A nanobody interface on a C_GCAxxG_C_C family protein

The surface covered by the nanobody was formed by several helices and their adjoining loops, together with the C-terminal tail of the target chain. It combined aliphatic and aromatic side chains with charged residues and exposed backbone. The target was a C_GCAxxG_C_C family protein from an Oscillospiraceae bacterium, possibly represented by a single domain. All structures and all shifts in binding were computed, and none was checked by experiment.

Target sequence: MNRCEKAVKNHEKGYNCAQAVACVFADKLGYSDDELFRLTEAFGGGMGGTQGVCGAVSAMVVVVGGINSYGLDKLPETNKKVSYGFARDLMEKFQNRIGTILCSDIKSKKLCSCDRCIEEAVKILEEFIGEE

Starting nanobody sequence: QVQLQESGGGLEQPGGSLRLSCATSGVDYNLRSTGWYRQAPGKQRELVATFLGLRATYYADFVEGRFTISRDNAKNTVYLQMNGLRPEDTAVYYCHALLSPRGSPTPSDYWGQGTQVTVSS

Computed backbone of the complex, before any changes:
Amino acid sequence: MNRCEKAVKNHEKGYNCAQAVACVFADKLGYSDDELFRLTEAFGGGMGGTQGVCGAVSAMVVVVGGINSYGLDKLPETNKKVSYGFARDLMEKFQNRIGTILCSDIKSKKLCSCDRCIEEAVKILEEFIGEE
Amino acid sequence: QVQLQESGGGLEQPGGSLRLSCATSGVDYNLRSTGWYRQAPGKQRELVATFLGLRATYYADFVEGRFTISRDNAKNTVYLQMNGLRPEDTAVYYCHALLSPRGSPTPSDYWGQGTQVTVSS
């Protein structure tokens, strides 16, 4: 079962959009599914239900940061400028495919289903890291 | 034992070109990023270009479209094509990789020994 299929299936089980996207990259990040599930839970509903940034988008940002960060032991050396650059690129790709990164726009304009948002976020991440 | 081996540095005239190579060996790892940094005399080491995983690329602003990072996965080699060279590009260029053991969120960074690029004034 590929990441897209797994993410959609997990969403059907009760994962929110952020959890569904992030958890299928757990192996790439070196975290357990449960760790990512817990850490991304509050990003649902456009960050705490405020209809802000879509949870699928927030998860893409979490994943790229987790891949790219040098970690704490390298301070003051940090990879944050690179991480910001990739995050902006991922968000732009999502906006081009869906029309927005905002949960409020997706719902009010009915731009896509939650499953479609999850699938596109997973596809974009896989395209970026070369794991299609 | 992770090893990064750079090659391709040298002396060029302004406007000239060089291609740097970095061969990676000795790894059983989760690859997070590979790329190039440089350090000019009296300056801090700075990012030039890097891959996220195997495909997406990031370039520092000073590159201004002159350099291109590429890879040959069959050879485990990353390249930096440097065109339109300027005297301010004079530096030691380092290959860098960010790797983690499988199942670990904690990465380690690895550096090559560096290759000198000199652009005459």
């Amino acid at each position: 079962m590929n990441r897209c299929e797994k993410a959609v299936k997990n969403h059907e089980k009760g994962y929110n959009c952020a959890q569904a996207v992030a958890c299928v990259f757990a192996d790439k990040l070196g975290y357990s599914d449960d760790e990512l599930f817990r850490l991304t839970e509050a990003f649902g509903g456009g960050m705490g239900g405020t209809q802000g940034v879509c949870g699928a988008v927030s998860a893409m940002v979490v994943v790229v940061g987790g891949i790219n960060s040098y970690g704490l032991d390298k301070l003051p050396e940090t990879n944050k400028k690179v991480s910001y650059g990739f995050a902006r690129d991922l968000m732009e790709k999502f906006q081009n495919r869906i029309g927005t990164i905002l949960c409020s726009d997706i719902k009010s304009k009915k731009l896509c289903s939650c499953d479609r948002c999850i699938e596109e976020a997973v596809k974009i991440l896989e395209e970026f890291i070369g794991e299609e | 034992q992770v090893q990064l081996q750079e090659s391709g540095g040298g002396l060029e005239q302004p406007g000239g070109s060089l291609r740097l190579s970095c061969a990676t060996s000795g790894v059983d790892y989760n690859l997070r990023s590979t790329g190039w940094y440089r350090q000019a005399p009296g300056k801090q080491r700075e990012l030039v270009a890097t891959f996220l995983g195997l495909r997406a690329t990031y370039y520092a602003d000073f590159v201004e479209g002159r350099f291109t990072i590429s890879r040959d996965n069959a050879k485990n080699t990353v390249y930096l094509q440097m065109n339109g060279l300027r005297p301010e590009d004079t530096a030691v260029y380092y290959c860098h990789a960010l790797l983690s053991p499988r199942g670990s969120p904690t990465p380690s960074d690895y550096w090559g020994q560096g290759t000198q690029v000199t652009v005459s004034s």

Numbering ran sequentially along each chain and followed no antibody scheme. In the starting model, CDR1 lay against target K28 and L29, while CDR2 covered target F86, F128 and I129 and reached the tail. CDR3 met target G30, Y31, Y70 and K74. Every change was made in the nanobody, and each mutant was built on and compared with the best design up to that point, called the template.

The change D109->Q in CDR3 improved the modelled interface. The aspartate had formed a salt bridge with target K74, whereas the neutral glutamine packed against target Y70. In CDR1, N30 gained a hydrogen bond to the backbone of target D27, and L31 lost its bond to target K28. The salt bridge was evidently dispensable, perhaps because exposed ion pairs compete with water. This mutant became the template.

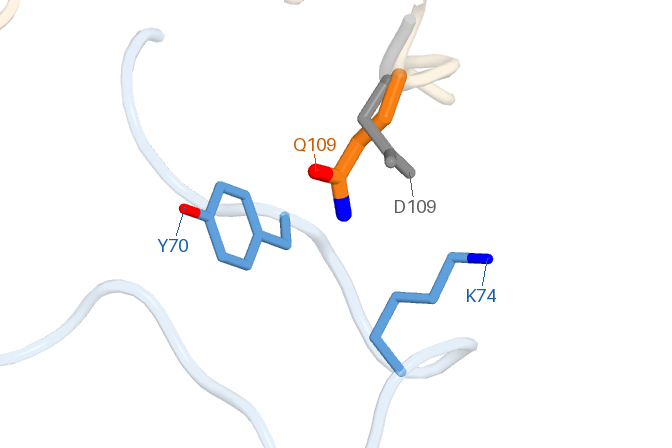
D109->Q near target Y70 and K74, with the old side chain in gray, the new one in orange and target residues in blue. In every panel, a dashed line is a polar contact in that particular model; the text counts only contacts that most of the models share.

With N30->D + S104->N + P107->D, computed binding went down sharply. N30 had hydrogen-bonded to target D27 and K28, and its replacement put a negative charge close to D27. In CDR3, position 104 lost a faint contact with target L29 and G30, and position 107 stopped packing on target Y70, as did the unchanged L98. Repulsion was a plausible contributor, although this mutant could not separate the three changes.

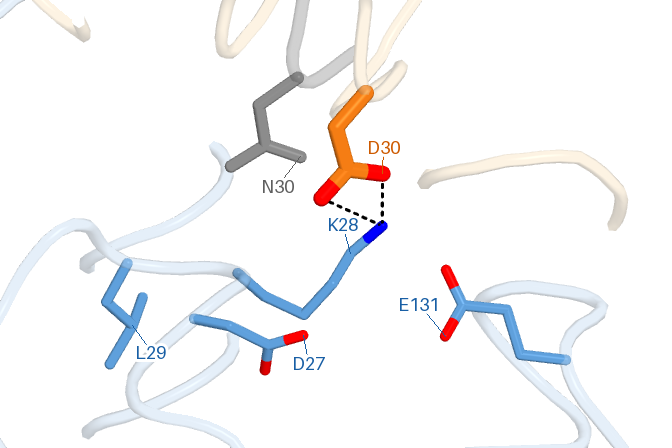
N30->D beside target D27, K28 and L29.

N30->P + L54->F underperformed in silico. Proline, which cannot donate a hydrogen bond, gave up the bonds of N30 and only grazed target D27. In CDR2, F54 kept the backbone bond to target I129 and spread over target G130, E131 and E132, but the neighbouring R55 lost its salt bridge to E132. The added packing apparently did not repay the polar losses.

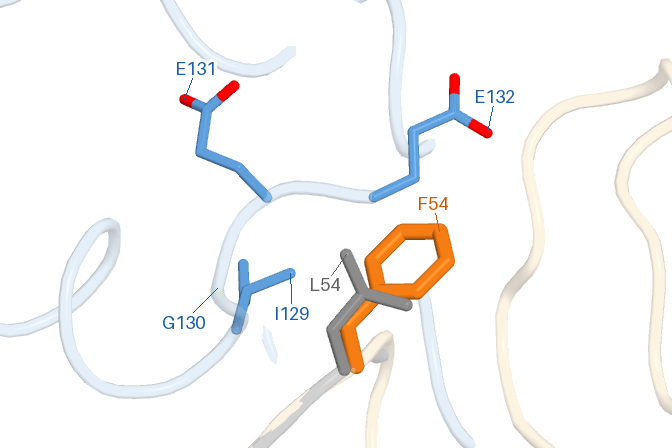
L54->F along target I129, G130, E131 and E132.

G53->A + R55->K + H96->F was predicted to strengthen binding. The added methyl group of A53 turned a marginal contact with target I129 into packing, and F96 in CDR3 settled against target Y70, which histidine had scarcely reached. K55 retained the salt bridge to target E132 while giving up a hydrogen bond to the backbone of target E127. N30 also lost its bond to target D27. Closer nonpolar packing probably outweighed these losses, though no change could be credited individually. All three entered the template.

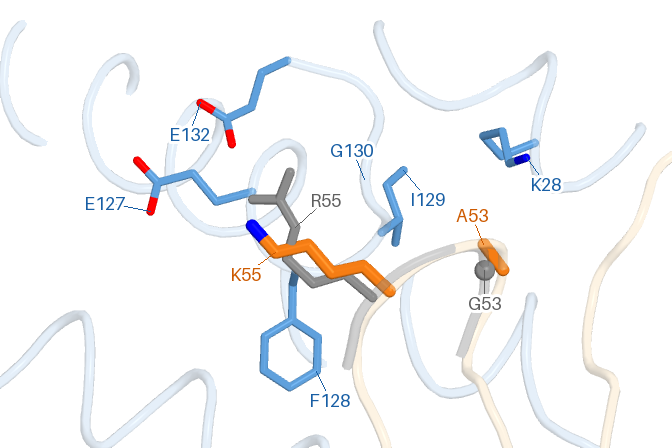
R55->K and G53->A near target F128, I129, G130 and E132.

The modelled interface deteriorated severely with N30->D + L52->I + L54->I, and the nanobody could no longer be placed reliably. In the template, L52 sat among target V64, I67, N68, F86, F128 and I129, while L54 paired its backbone with I129. Isoleucine branches closer to the backbone than leucine and may have fitted poorly, but the accompanying aspartate at position 30 could also have been responsible.

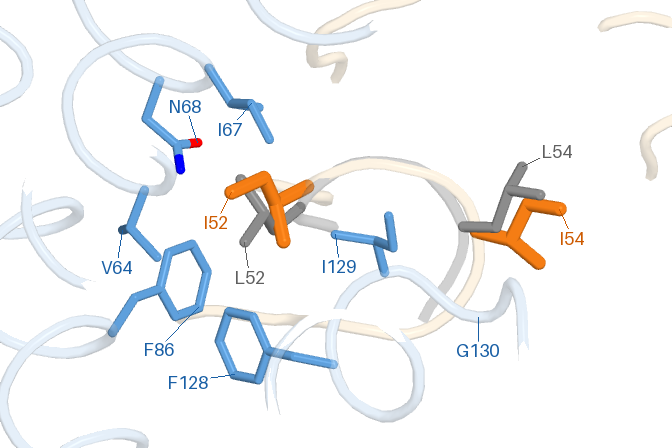
L52->I and L54->I with target V64, I67, F86, F128 and I129.

For L54->D + L98->Q, computed binding fell. D54 lost the backbone bond to target I129 and made only glancing contact there. Q98 in CDR3 still packed on target Y70 and added hydrogen bonds to the backbone of target N68 and S69, yet these did not rescue the mutant. An aspartate may have been unwelcome so near the target's acidic tail.

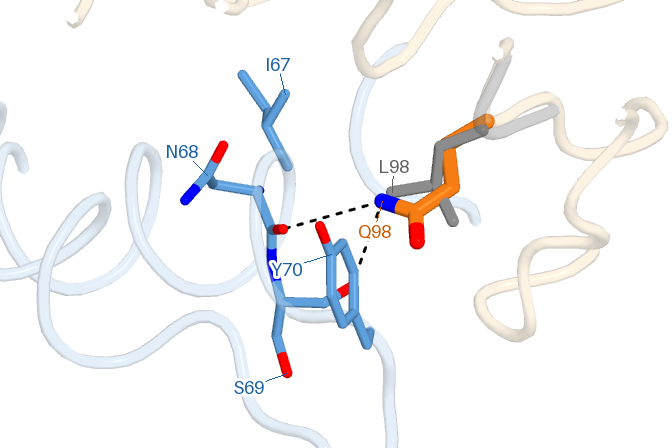
L98->Q beside target N68, S69 and Y70.

A56->Y in CDR2 left predicted binding essentially unchanged. Like the alanine, the tyrosine packed on target F86 and F128 and kept a backbone bond to F128, and it also reached target D89 with packing and a hydrogen bond. Meanwhile, L52 lost contact with target N68, and Q109 with target Y70. The gains and losses may have cancelled, and the template was kept.

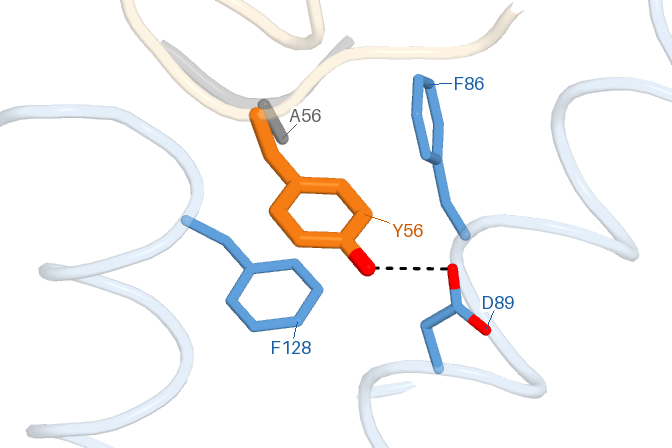
A56->Y with target F86, D89 and F128.

On its own, N30->D was predicted to weaken binding greatly. The asparagine had hydrogen-bonded to the backbone of target K28, whereas the aspartate merely brushed target D27. A salt bridge between framework D61 and target K81 disappeared too. Aspartate has nearly the shape of asparagine but lacks its donor group and carries a negative charge, either of which could explain the result. This change may have accounted for much of the loss in both earlier mutants that contained it.

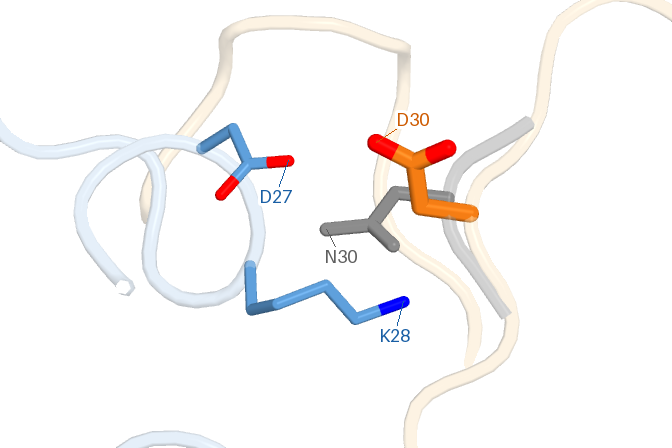
N30->D next to target D27 and K28.

L52->K + A56->R + S104->P underperformed by a wide margin in silico and yielded no dependable model of the complex. The first two changes put long, charged side chains where leucine and alanine had packed on target F86 and F128. Burying a charge is costly, which made lysine in the hydrophobic site of L52 a likely cause, although the arginine and the proline could not be excluded.

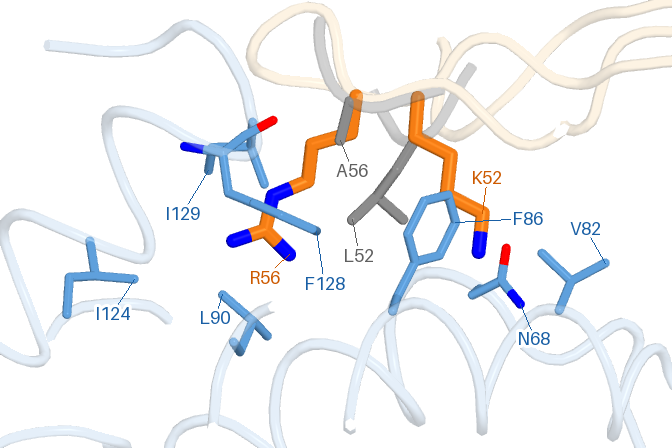
L52->K and A56->R laid onto the template's pose, near target F86, F128 and I129.

Y58->F in CDR2 made no appreciable difference to computed binding. The phenylalanine preserved the packing on target V82 and F86 and also touched target K81 and G85. The tyrosine hydroxyl therefore seemed to contribute little, and Y58 stayed in the template.

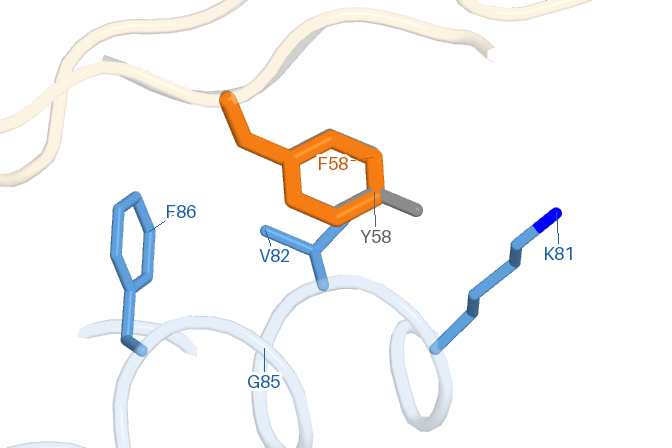
Y58->F against target K81, V82, G85 and F86.

After S104->N, the modelled interface was about as good as before. Both small polar residues only skimmed target L29 and G30, as suited a position at the rim. The change was not adopted, and it appeared an unlikely cause of the earlier loss with N30->D + S104->N + P107->D.

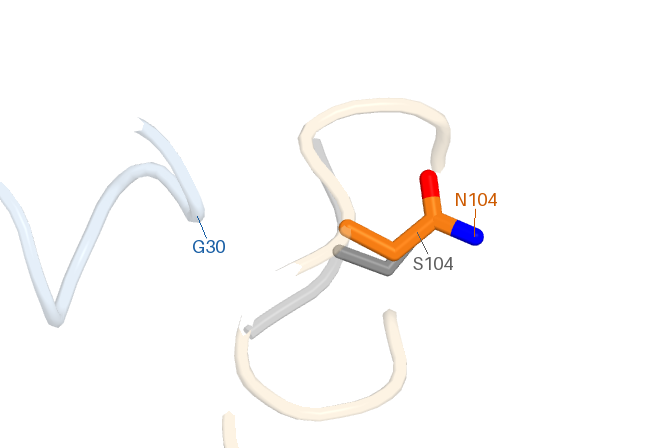
S104->N near target G30.

A53->M + K55->L + P107->H drove computed binding far down. M53 extended beyond target I129 to K28 and I67, and H107 gained a hydrogen bond to the backbone of target S69. However, leucine could not maintain the salt bridge from position 55 to target E132. The N30 bond to target K28 and the D61 bridge to target K81 were also lost. Crowding by methionine and removal of the positive charge were both credible explanations.

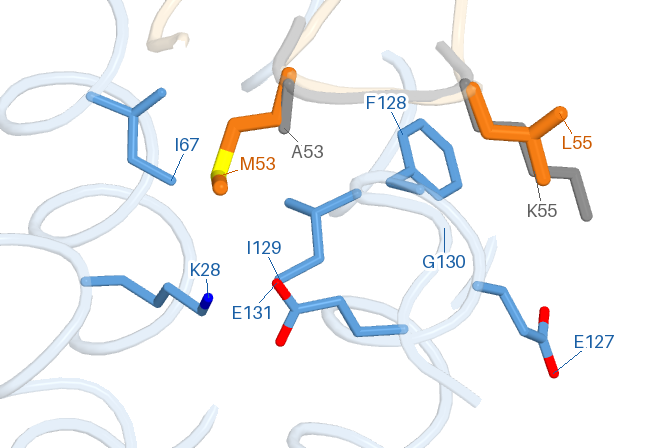
K55->L and A53->M with target K28, I67, I129 and G130.

L54->T + A56->P + Y58->R made the modelled interface deteriorate drastically, leaving the binding mode uncertain. In the template, the backbones of L54 and A56 bonded to target I129 and F128, and Y58 covered target V82 and F86. Proline, rigid and without an amide hydrogen, may have disrupted that pairing, while arginine brought charge to a nonpolar patch near target K81. The individual effects remained unresolved.

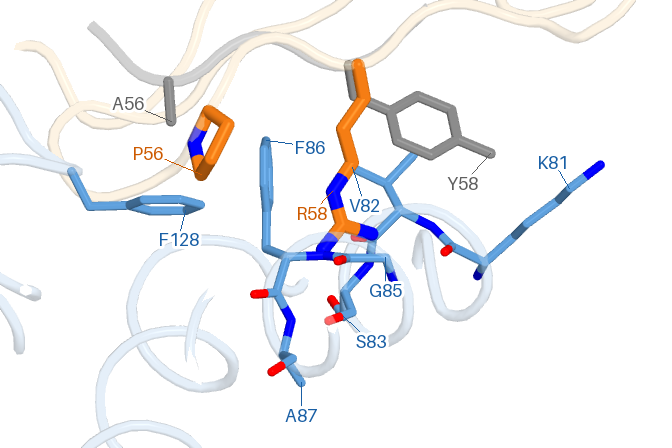
Y58->R and A56->P laid onto the template's pose, near target K81, V82, F86 and F128.

Y58->L was predicted to weaken binding. Leucine still packed on target V82 and F86 and touched G85, but L52 lost its contacts with target V64 and N68, and D61 its bridge to target K81. Since phenylalanine had been tolerated, the flat ring seemed to matter beyond simple hydrophobicity, perhaps by helping to seat CDR2.

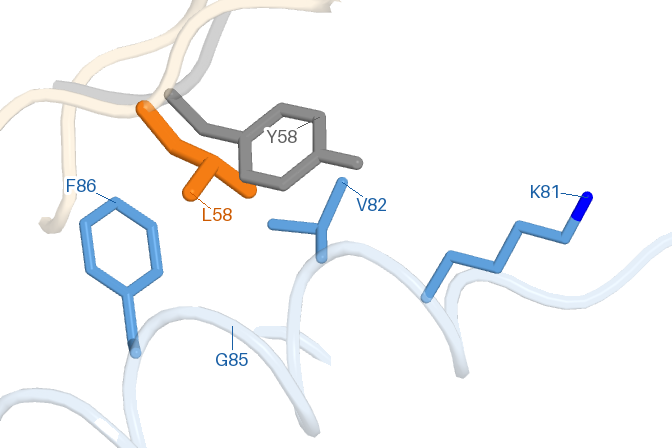
Y58->L against target K81, V82, G85 and F86.

With T57->F + Q109->W, computed binding dropped steeply, and no trustworthy pose emerged. T57 had lain just within reach of target F86, while Q109 packed on target Y70 and K74 in the template. Both replacements were much bulkier, so one or both may have lacked room.

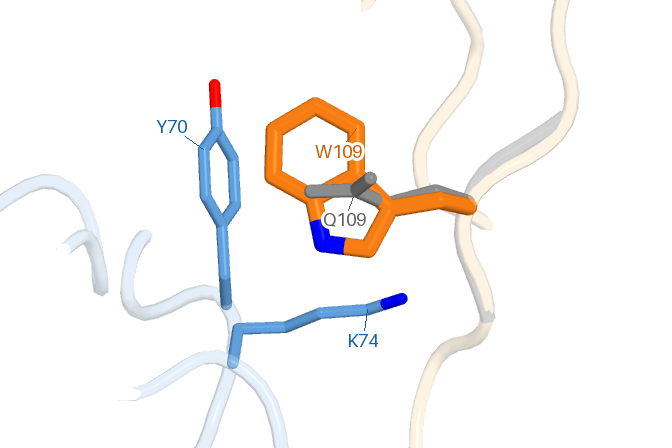
Q109->W laid onto the template's pose, beside target Y70 and K74.

S104->A underperformed in silico. Alanine made the same slight contact with target L29 and G30 as serine, so the contacts offered no explanation. Together with the neutral result for asparagine, this tentatively suggested a preference for a polar residue.

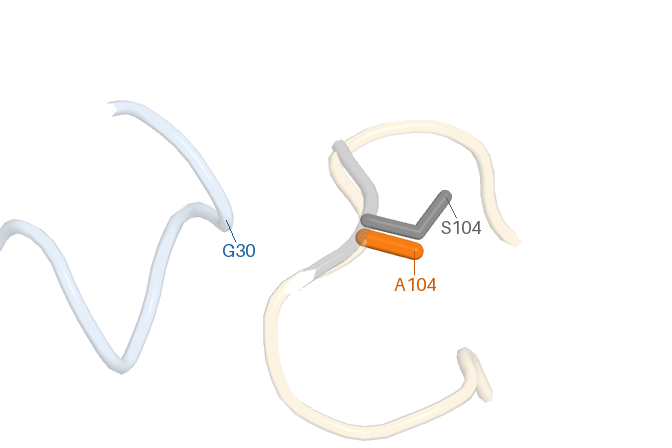
S104->A near target G30.

A56->Y + T57->S outperformed the template in silico. The tyrosine again added packing and a hydrogen bond at target D89 while preserving the contacts with target F86 and F128, and L52 again lost target N68. S57, like threonine, hardly touched F86. Because A56->Y alone had been neutral, the gain appeared to depend on the serine, either by itself or in combination. Its own contacts did not show why, although removing a methyl group might have eased the backbone beside the tyrosine. Both changes were kept.

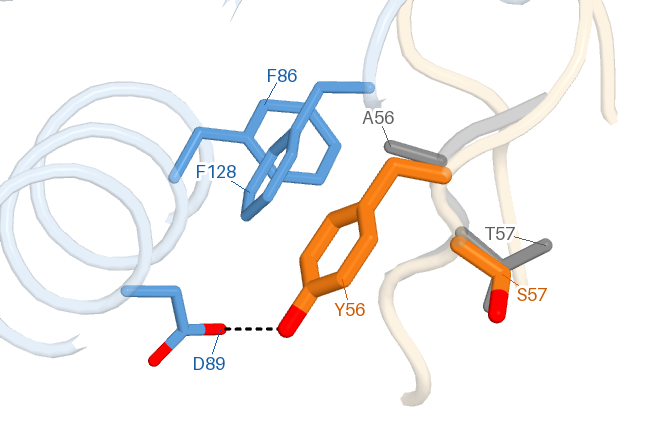
A56->Y and T57->S with target F86, D89 and F128.

This mutant was the best design overall. It carried G53->A + R55->K + A56->Y + T57->S + H96->F + D109->Q, had a confidently modelled interface, and far outperformed the starting nanobody in silico.

Final nanobody sequence: QVQLQESGGGLEQPGGSLRLSCATSGVDYNLRSTGWYRQAPGKQRELVATFLALKYSYYADFVEGRFTISRDNAKNTVYLQMNGLRPEDTAVYYCFALLSPRGSPTPSQYWGQGTQVTVSS

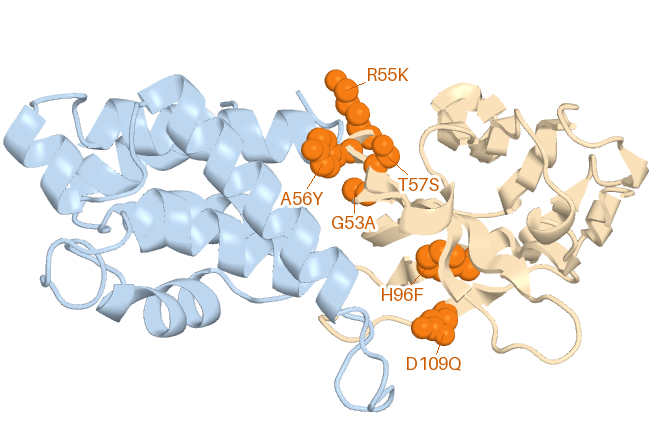
The final complex, with the target in pale blue, the nanobody in pale orange and side chains that differ from the start as orange spheres.

Taken together, the predictions favored an interface centred on CDR2. Leucine at nanobody position 52 occupied the hydrophobic site formed by target V64, I67, F86, F128 and I129, with a small alanine at 53 beside it. Positions 54 and 56 paired their backbones with target I129 and F128, and a positive residue at 55 met target E132. Tyrosine at 56, which reached target D89, was favored when accompanied by serine at 57. Position 58 preferred an aromatic ring over target V82 and F86.

Around this core, the models favored a neutral hydrogen-bond donor at nanobody position 30, facing the backbone of target K28, and a small polar residue at 104. Target Y70 was best served by uncharged neighbours, namely F96, L98 and Q109, along with a hydrogen bond from framework Y37. The clearest things to avoid were aspartate at 30 and, less severely, leucine at 58 and alanine at 104. Evidence from combined changes also argued against charge at 52, aspartate at 54, proline at 56, loss of the positive charge at 55, and bulky residues at 53, 57 or 109. Additional contacts did not reliably raise predicted binding when they came at the expense of existing hydrogen bonds or packing.